An aspartate, the only acidic residue of the site, sat beside a largely hydrophobic surface and an accessible β-strand on the target, the 3-deoxy-D-manno-octulosonic acid transferase of Acinetobacter.

Target sequence: GNIKFDISAPTHFLEQAEQIQEHWQLAERQIVTLASTHAPEEQLLLEALREDLQNNPALLCIVVPRHPERFDEVFQLCQKLNLNTQRRSLGQNVQPDTQVYLADSMGELWLWYALSQVCFVGGSLNQPGGGHNILEPMALYVPTVIGPHYFNFQNIVDECVAERAID

Starting minibinder, 65 residues: MIEKRVDSDGLTELFEELYSEIDDEEERKQLILNFNLARKILDILAEINDDDDDDNKVVFIFFPR

The two are predicted to dock like this:
């Protein structure tokens, strides 16, 4: 394949994802991951998804804030929105009534993408933005949505848009 | 801020193409769910107001196997 795009998920993350899929019974869930997010992306997306999360018990939203100093802030946002939220940093697991899983740890993004049916890559709605790379969800064949502020990855996105993207 | 909505007709066309290639009922159900979710997120992004009229594009990227 193209040398720029020749990456793959580390095997241990794929094994962890398989174990988590079983232990958390995720086969019955539809997982959207909001990855590498910045303010105000979590608020915008979670507010808009709130009704769906509350009315569809199969829907699970994994939120992976880009910067750890914002982990508690994002948790408080989820609480303000009355969304049942569990946290990775506390060793919590997804439960049947979990609506948001706050992936407030470092270095595990491959794991969350491996569990995802759809993802949003952050840094793309905020100003100044620029986006974060999409190589990981690309390597895992995860359908990916990004906002209009993706100039850091323009060449990769333009190549993908020419094949199958909505304009 | 995005002022105009990204055209969703392309997403619908991709969905219909992929749907027609799948015979397994469970895979078809999953495809429907995934595309409905992707459309929901895309619609959210398209409704975020932005008075910059030069670049209102929200991008959906599907990675074929």
């Amino acid at each position: 394949g193209n040398i720029k795009f020749d990456i793959s998920a580390p095997t241990h993350f794929l094994e962890q994802a398989e174990q988590i899929q079983e232990h958390w019974q995720l086969a019955e869930r539809q997982i959207v991951t909001l990855a590498s997010t910045h303010a105000p992306e979590e608020q915008l997306l979670l507010e808009a998804l709130r009704e769906d999360l509350q009315n569809n018990p199969a829907l699970l939203c994994i939120v992976v804030p880009r910067h750890p100093e914002r982990f508690d802030e994002v948790f408080q946002l989820c609480q303000k929105l009355n969304l049942n939220t569990q946290r990775r940093s506390l060793g919590q697991n997804v439960q049947p009534d979990t609506q948001v899983y706050l992936a407030d740890s470092m270095g595990e993004l491959w794991l969350w993408y491996a569990l995802s049916q759809v993802c949003f890559v952050g840094g793309s709605l905020n100003q100044p933005g620029g986006g974060h790379n999409i190589l990981e969800p690309m390597a895992l064949y995860v359908p990916t949505v990004i906002g209009p502020h993706y100039f850091n990855f323009q060449n990769i996105v333009d190549e993908c848009v020419a094949e199958r993207a909505i304009d | 801020m995005i002022e105009k909505r990204v055209d969703s007709d392309g997403l619908t066309e991709l969905f219909e193409e992929l749907y027609s290639e799948i015979d397994d009922e469970e895979e078809r159900k999953q495809l429907i769910l995934n595309f409905n979710l992707a459309r929901k997120i895309l619609d959210i992004l398209a409704e975020i107001n932005d008075d910059d009229d030069d670049d209102n594009k929200v991008v959906f990227i599907f990675f074929p196997r």

All structures here were computed, and every outcome reflects a predicted score for the interface, with no affinity measured.

The binder laid its second helix across target Val32, Leu49 and Val118, while its second strand paired with the backbone of target Thr144 and Ile146. Each mutant was compared with the template, the best design up to that point, and its edits were kept only if it became the new template.

## Mutant 1: positions 30 and 37

Glutamine 30 to phenylalanine, with leucine 37 to glutamate, scored far below the template. Binder Gln30 had only grazed the target, whereas Leu37 had nestled among target Gln30, Val32, Leu59 and Val118. Burying a carboxylate there would probably be costly, but the mutant could not be placed with confidence, and neither edit was tested alone.

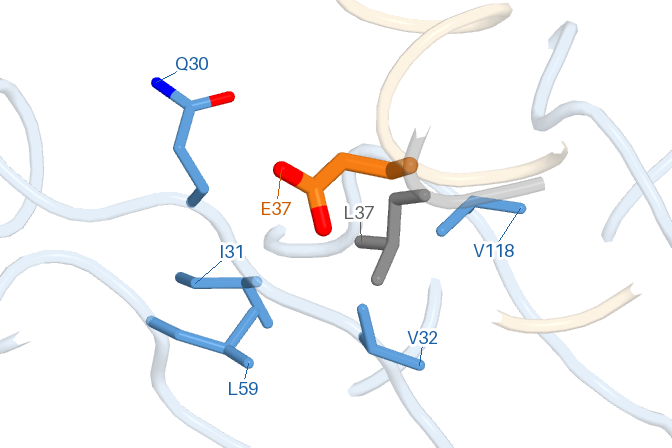
Leucine 37 to glutamate near target Val32, Leu59 and Val118, with the old side chain gray, the new one orange and target residues blue. In every panel, a dashed line is a polar contact in that particular model; the discussion ignores those that don't recur across predictions.

## Mutant 2: position 62

Phenylalanine 62 to glutamate scored level with the template. The ring had rested on target Pro143, while the glutamate lay against target Tyr141. The binder shifted and lost its backbone hydrogen bond to target Ile146, so a similar score concealed a different arrangement.

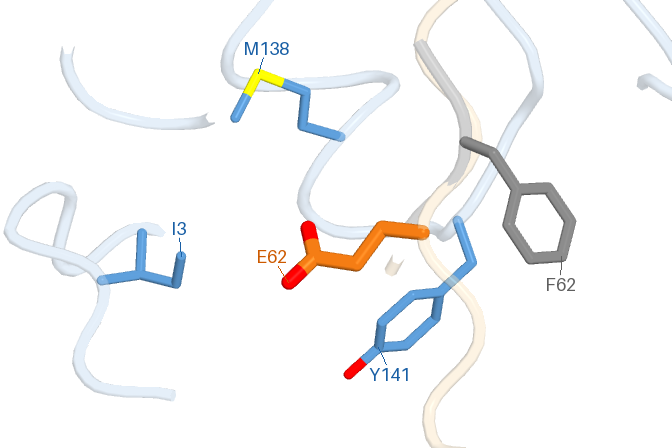
Phenylalanine 62 to glutamate near target Met138 and Tyr141, with the old binder superposed on the new pose.

## Mutant 3: position 65

Arginine 65 to alanine was expected to leave affinity about the same. The terminal arginine had leaned on target Tyr141, which alanine scarcely reached, suggesting that this contact contributed little.

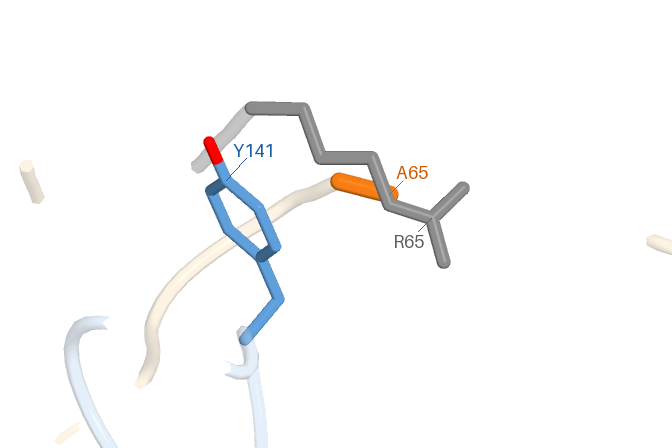
Arginine 65 to alanine beside target Tyr141.

## Mutant 4: position 9

By the score, aspartate 9 to glutamate made no real difference. This edit in the first helix preserved the charge, and neither side chain made lasting contact with the target.

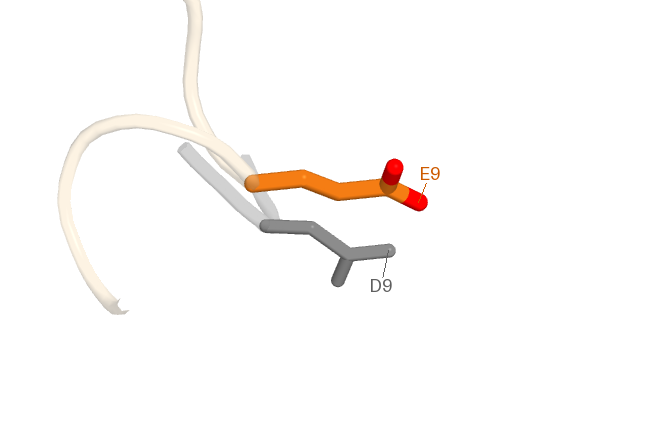
Aspartate 9 to glutamate, with no target residue close enough to draw.

## Mutant 5: positions 42 and 49

Leucine 42 to isoleucine, with asparagine 49 to phenylalanine, was expected to enhance affinity, and this mutant became the template. Ile42 settled against target Val145, which leucine had only brushed. Further along the second helix, Phe49 reached target Pro148 and His149, where asparagine had found no steady partner. Aromatic rings sit well on proline, but either new contact could have supplied the gain.

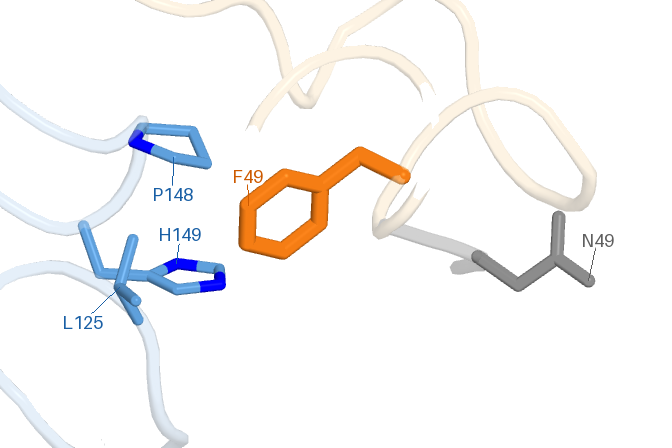
Asparagine 49 to phenylalanine near target Leu125, Pro148 and His149.

## Mutant 6: positions 58 and 61

Valine 58 to leucine, with isoleucine 61 to threonine, was inferior by the score. Position 58 in the second strand made only glancing contact either way. Thr61 kept the backbone hydrogen bond to target Thr144 but lost isoleucine's contact with target Val157, so the smaller, more polar side chain was the likelier cause.

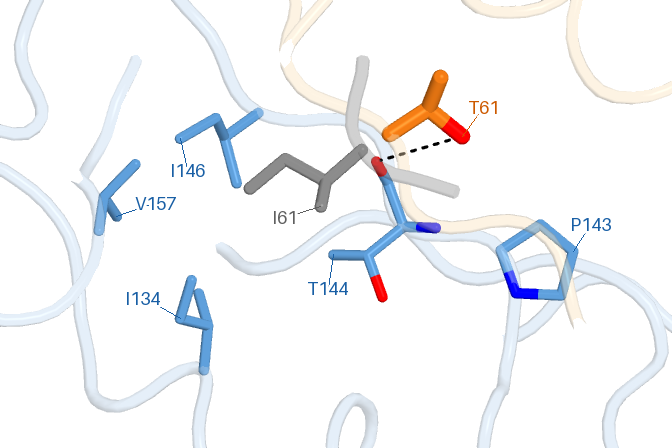
Isoleucine 61 to threonine near target Thr144, Ile146 and Val157.

## Mutant 7: positions 2 and 41

With isoleucine 2 to leucine and isoleucine 41 to threonine, the binder was far less likely to bind, by the model. Leu2, in the first strand, gained a contact with target Ile166. However, Ile41 had filled the space among target Val32, Leu49 and Val145, and threonine rested on target Val118 instead. Placing a hydroxyl in this greasy centre probably explained the decline, although the edits were not separated.

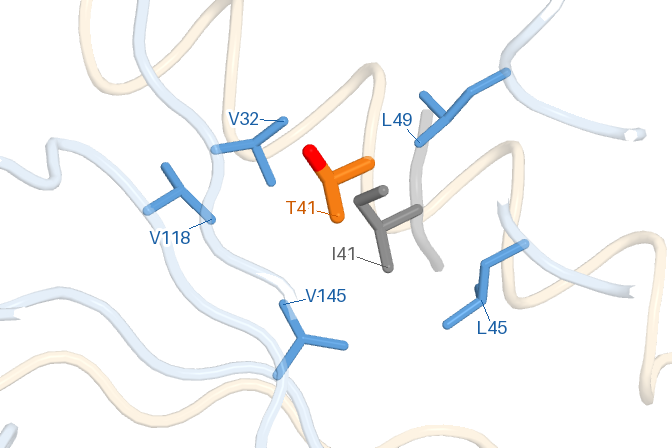
Isoleucine 41 to threonine among target Val32, Leu49, Val118 and Val145.

## Mutant 8: positions 1 and 61

The pair methionine 1 to tyrosine and isoleucine 61 to valine scored below the template. Tyrosine largely gave up methionine's contact with target Arg164. Val61 held the backbone bond to target Thr144 and touched target Met138 but, like threonine, missed target Val157. Since valine is nonpolar, the shared shortcoming may have been reach, though both mutants carried a second edit.

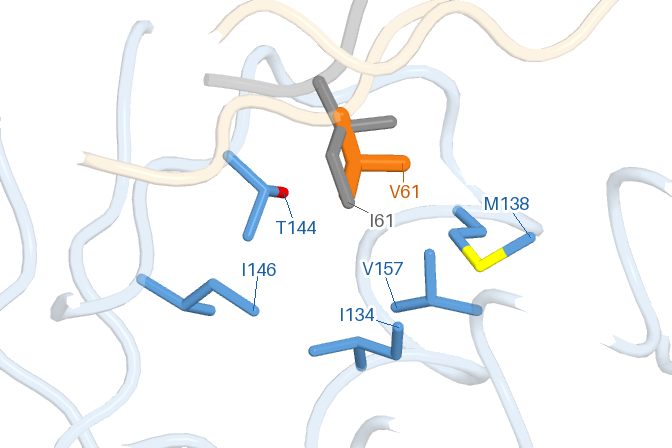
Isoleucine 61 to valine near target Met138, Thr144 and Val157.

## Mutant 9: position 3

Glutamate 3 to isoleucine scored far above the template and replaced it. The glutamate, in the first strand, had made no steady contact, whereas isoleucine lay against target Phe153, Ile156 and Val157. Its branched, nonpolar side chain suits a strand and presumably covered a hydrophobic patch that a carboxylate could not use. This edit came alone, so the gain was its own.

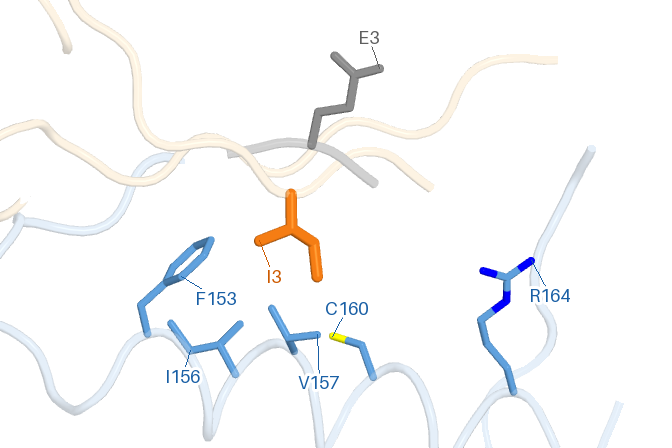
Glutamate 3 to isoleucine near target Phe153, Ile156, Val157 and Cys160.

## Mutant 10: positions 34 and 40

Asparagine 34 to glutamate, with lysine 40 to methionine, was superior by the score, and both edits were carried forward. Position 34 in the second helix stayed against target Pro143. Met40 gave up lysine's salt bridge to target Asp52, but still lay along that residue and target Leu49, and also reached target Leu59. Nonpolar contact may have been worth more than the ion pair, although Glu34 could also have contributed.

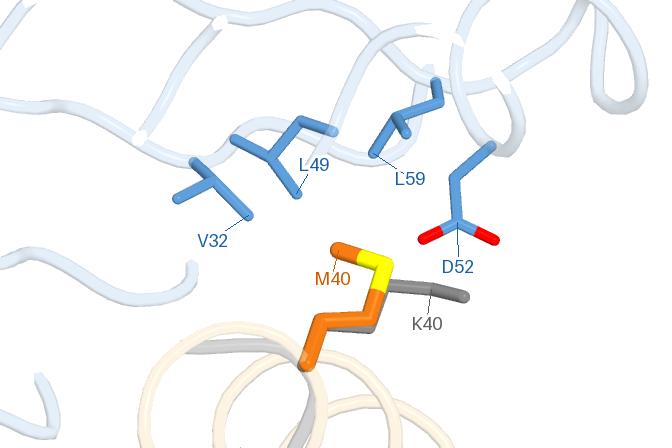
Lysine 40 to methionine near target Leu49, Asp52 and Leu59.

## Mutant 11: positions 57 and 63

Lysine 57 to arginine, with phenylalanine 63 to isoleucine, left the score about where it was. Either basic loop residue only skimmed target Pro148. In the binder's tail, Ile63 kept target Met138 and Tyr141 but let go of target Phe5 and Val142, suggesting that the full ring was dispensable.

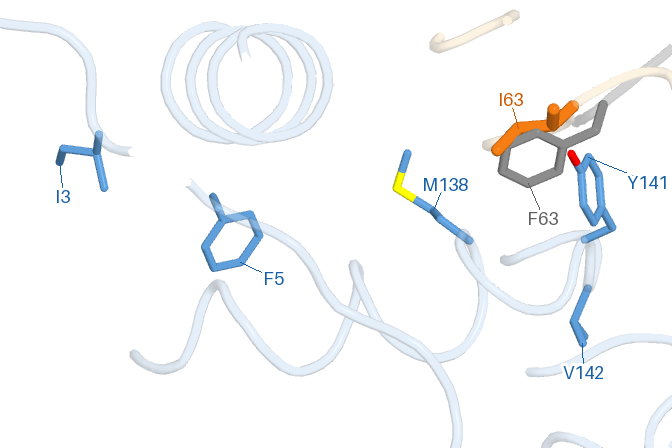
Phenylalanine 63 to isoleucine near target Phe5, Met138, Tyr141 and Val142.

## Mutant 12: positions 40 and 60

Methionine 40 to lysine, with phenylalanine 60 to tyrosine, was expected to reduce affinity sharply. Lys40 recovered the salt bridge to target Asp52 and lost target Leu59, consistent with a preference for methionine. Tyr60, in the second strand, kept phenylalanine's partners, target Pro143 and Val145. Its hydroxyl may have been hard to accommodate, but the contacts did not account for so large a fall.

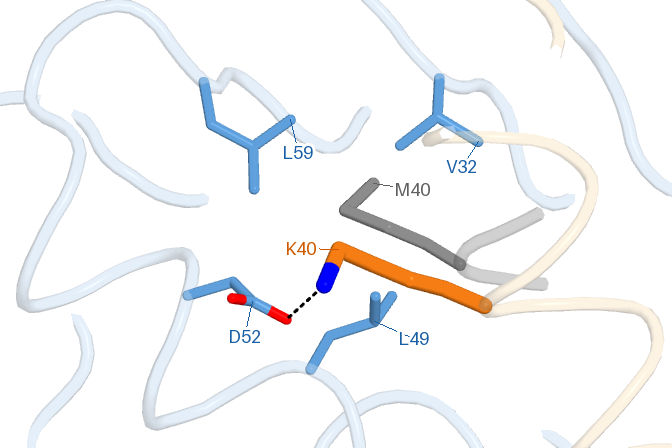
Methionine 40 to lysine near target Leu49, Asp52 and Leu59.

## Mutant 13: positions 44 and 63

After isoleucine 44 to valine and phenylalanine 63 to proline, the binder was about as likely to bind, by the model. The shorter Val44, on the second helix, kept target Leu45 and Ala48 but missed target Leu49. Pro63 traded target Phe5 and Met138 for target Pro143. Both positions seemed to tolerate smaller nonpolar residues.

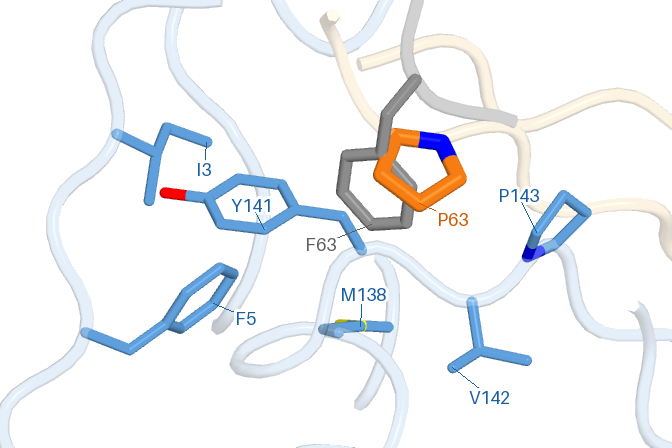
Phenylalanine 63 to proline near target Tyr141, Val142 and Pro143.

## Mutant 14: position 22

Isoleucine 22 to leucine scored much like the template. This loop position had no lasting contact with the target before or after the conservative edit.

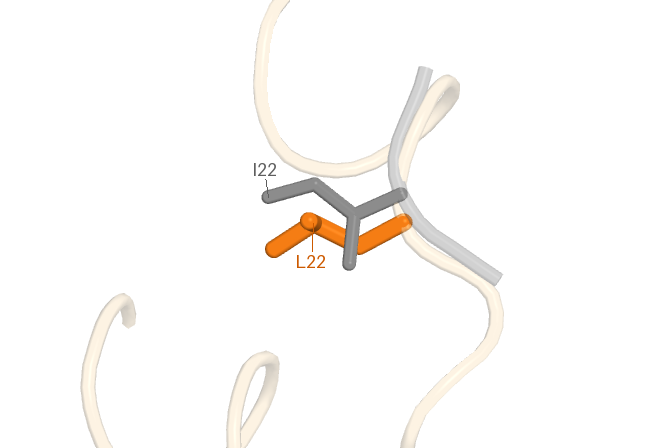
Isoleucine 22 to leucine, with no target residue within drawing range.

## Mutant 15: position 48

No appreciable change in affinity was predicted for isoleucine 48 to glutamate. Both side chains, late in the second helix, lay against target Leu44. At this edge of the interface, glutamate could presumably offer its methylenes while keeping its charge in water.

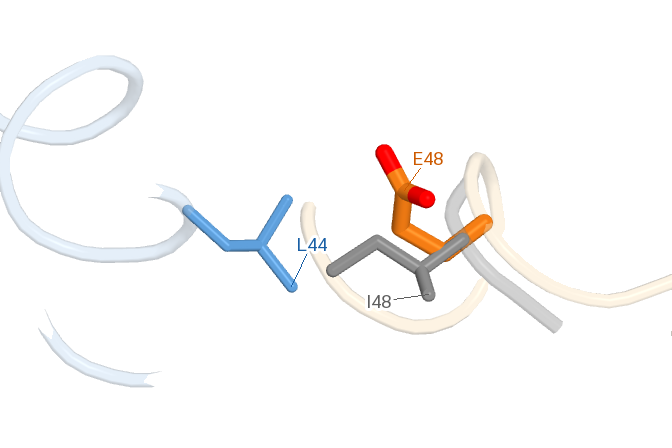
Isoleucine 48 to glutamate beside target Leu44.

## Mutant 16: positions 46 and 63

Alanine 46 to aspartate, with phenylalanine 63 to isoleucine, was on a par with the template. Position 46, though on the second helix, did not engage the target in either form. Ile63 this time retained target Phe5 as well as Met138 and Tyr141, again an apparently adequate substitute for the ring.

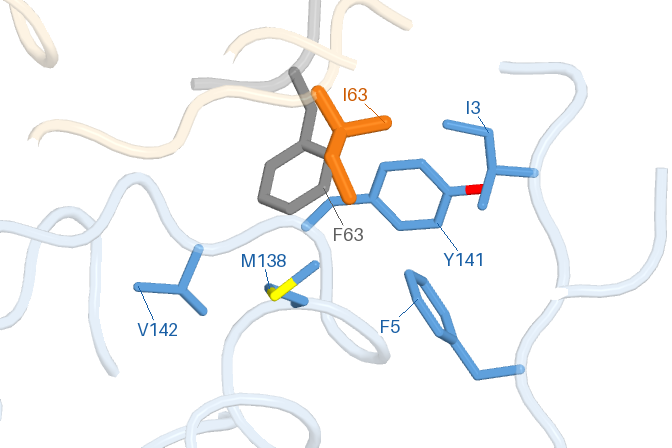
Phenylalanine 63 to isoleucine near target Phe5, Met138 and Tyr141.

## Mutant 17: positions 48 and 49

The score hardly moved with isoleucine 48 to leucine and phenylalanine 49 to tyrosine. Leu48 kept the contact with target Leu44, while Tyr49 stayed on target Pro148 and also touched target His149. Both edits preserved the nonpolar surfaces that probably mattered.

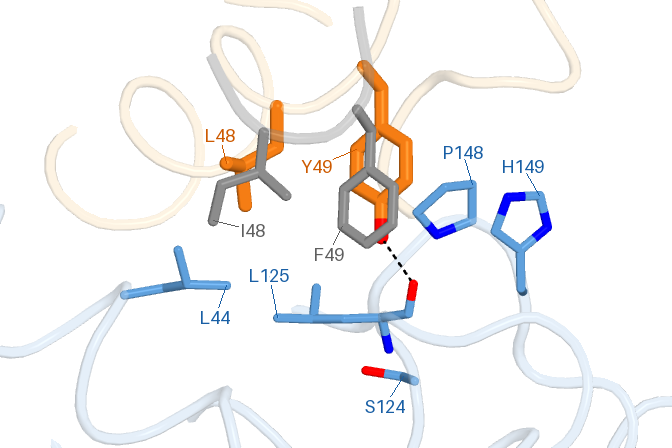
Isoleucine 48 to leucine and phenylalanine 49 to tyrosine near target Leu44, Pro148 and His149.

## Mutant 18: positions 63 and 65

Phenylalanine 63 to tyrosine, with arginine 65 to leucine, was neither superior nor inferior by the score. Tyr63 kept target Met138, Tyr141 and Val142 while losing target Phe5, and position 65 had no steady partner either way. The tail again appeared permissive.

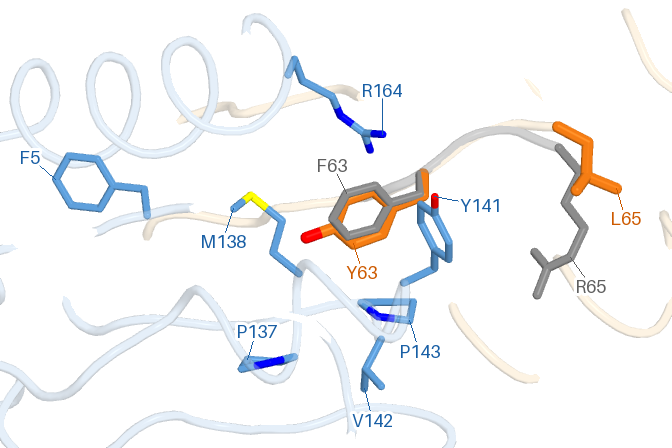
Phenylalanine 63 to tyrosine and arginine 65 to leucine near target Met138, Tyr141 and Val142.

## Mutant 19: positions 33 and 60

Leucine 33 to serine, with phenylalanine 60 to histidine, was far inferior by the score. Serine lost leucine's contact between the second helix and target Gln30. The binder shifted, and His60 left target Pro143 and Val145 for target Ile146 and Phe153, bonding to the backbone of Ile146. This suggested a slip in strand register, though either edit could have caused it.

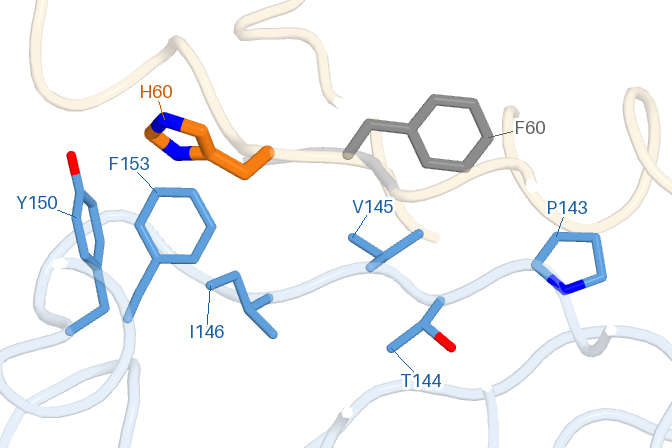
Phenylalanine 60 to histidine near target Pro143, Val145, Ile146 and Phe153.

## What the target wants

The best design was mutant 10, which scored far above the start and had a confidently predicted interface. It carried Ile3, Glu34, Met40, Ile42 and Phe49.

Final sequence: MIIKRVDSDGLTELFEELYSEIDDEEERKQLILEFNLARMIIDILAEIFDDDDDDNKVVFIFFPR

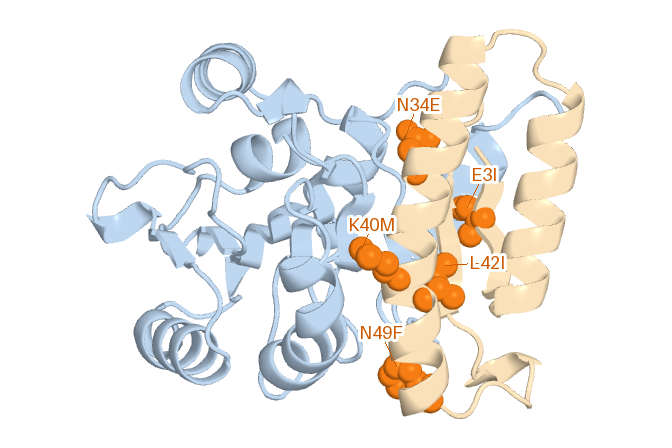
The final complex, with the target pale blue, the binder pale orange and side chains that differ from the start as orange spheres.

The predictions favored a binder that paired its strand with target Thr144 and Ile146, through binder Ile61 and Val59, and surrounded that pairing with nonpolar side chains. The clearest gain came from binder Ile3, facing the target patch around Val157 and, in the final model, touching target Cys160.

Evidence for the other positions came from paired edits. On the binder's helix, it favored aliphatic residues at 37 and 41 against target Val32, possibly leucine at 33, methionine at 40 near target Leu59, isoleucine at 42 on target Val145 and an aromatic ring at 49 over target Pro148. On the strand, it favored phenylalanine at 60 and the full length of isoleucine at 61.

Binder positions 48, 62, 63 and 65 tolerated quite different side chains. By the model, the edits to avoid were charge or polarity at 37 and 41, a polar ring at 60 and shortening at 61, while a salt bridge to target Asp52 appeared unnecessary.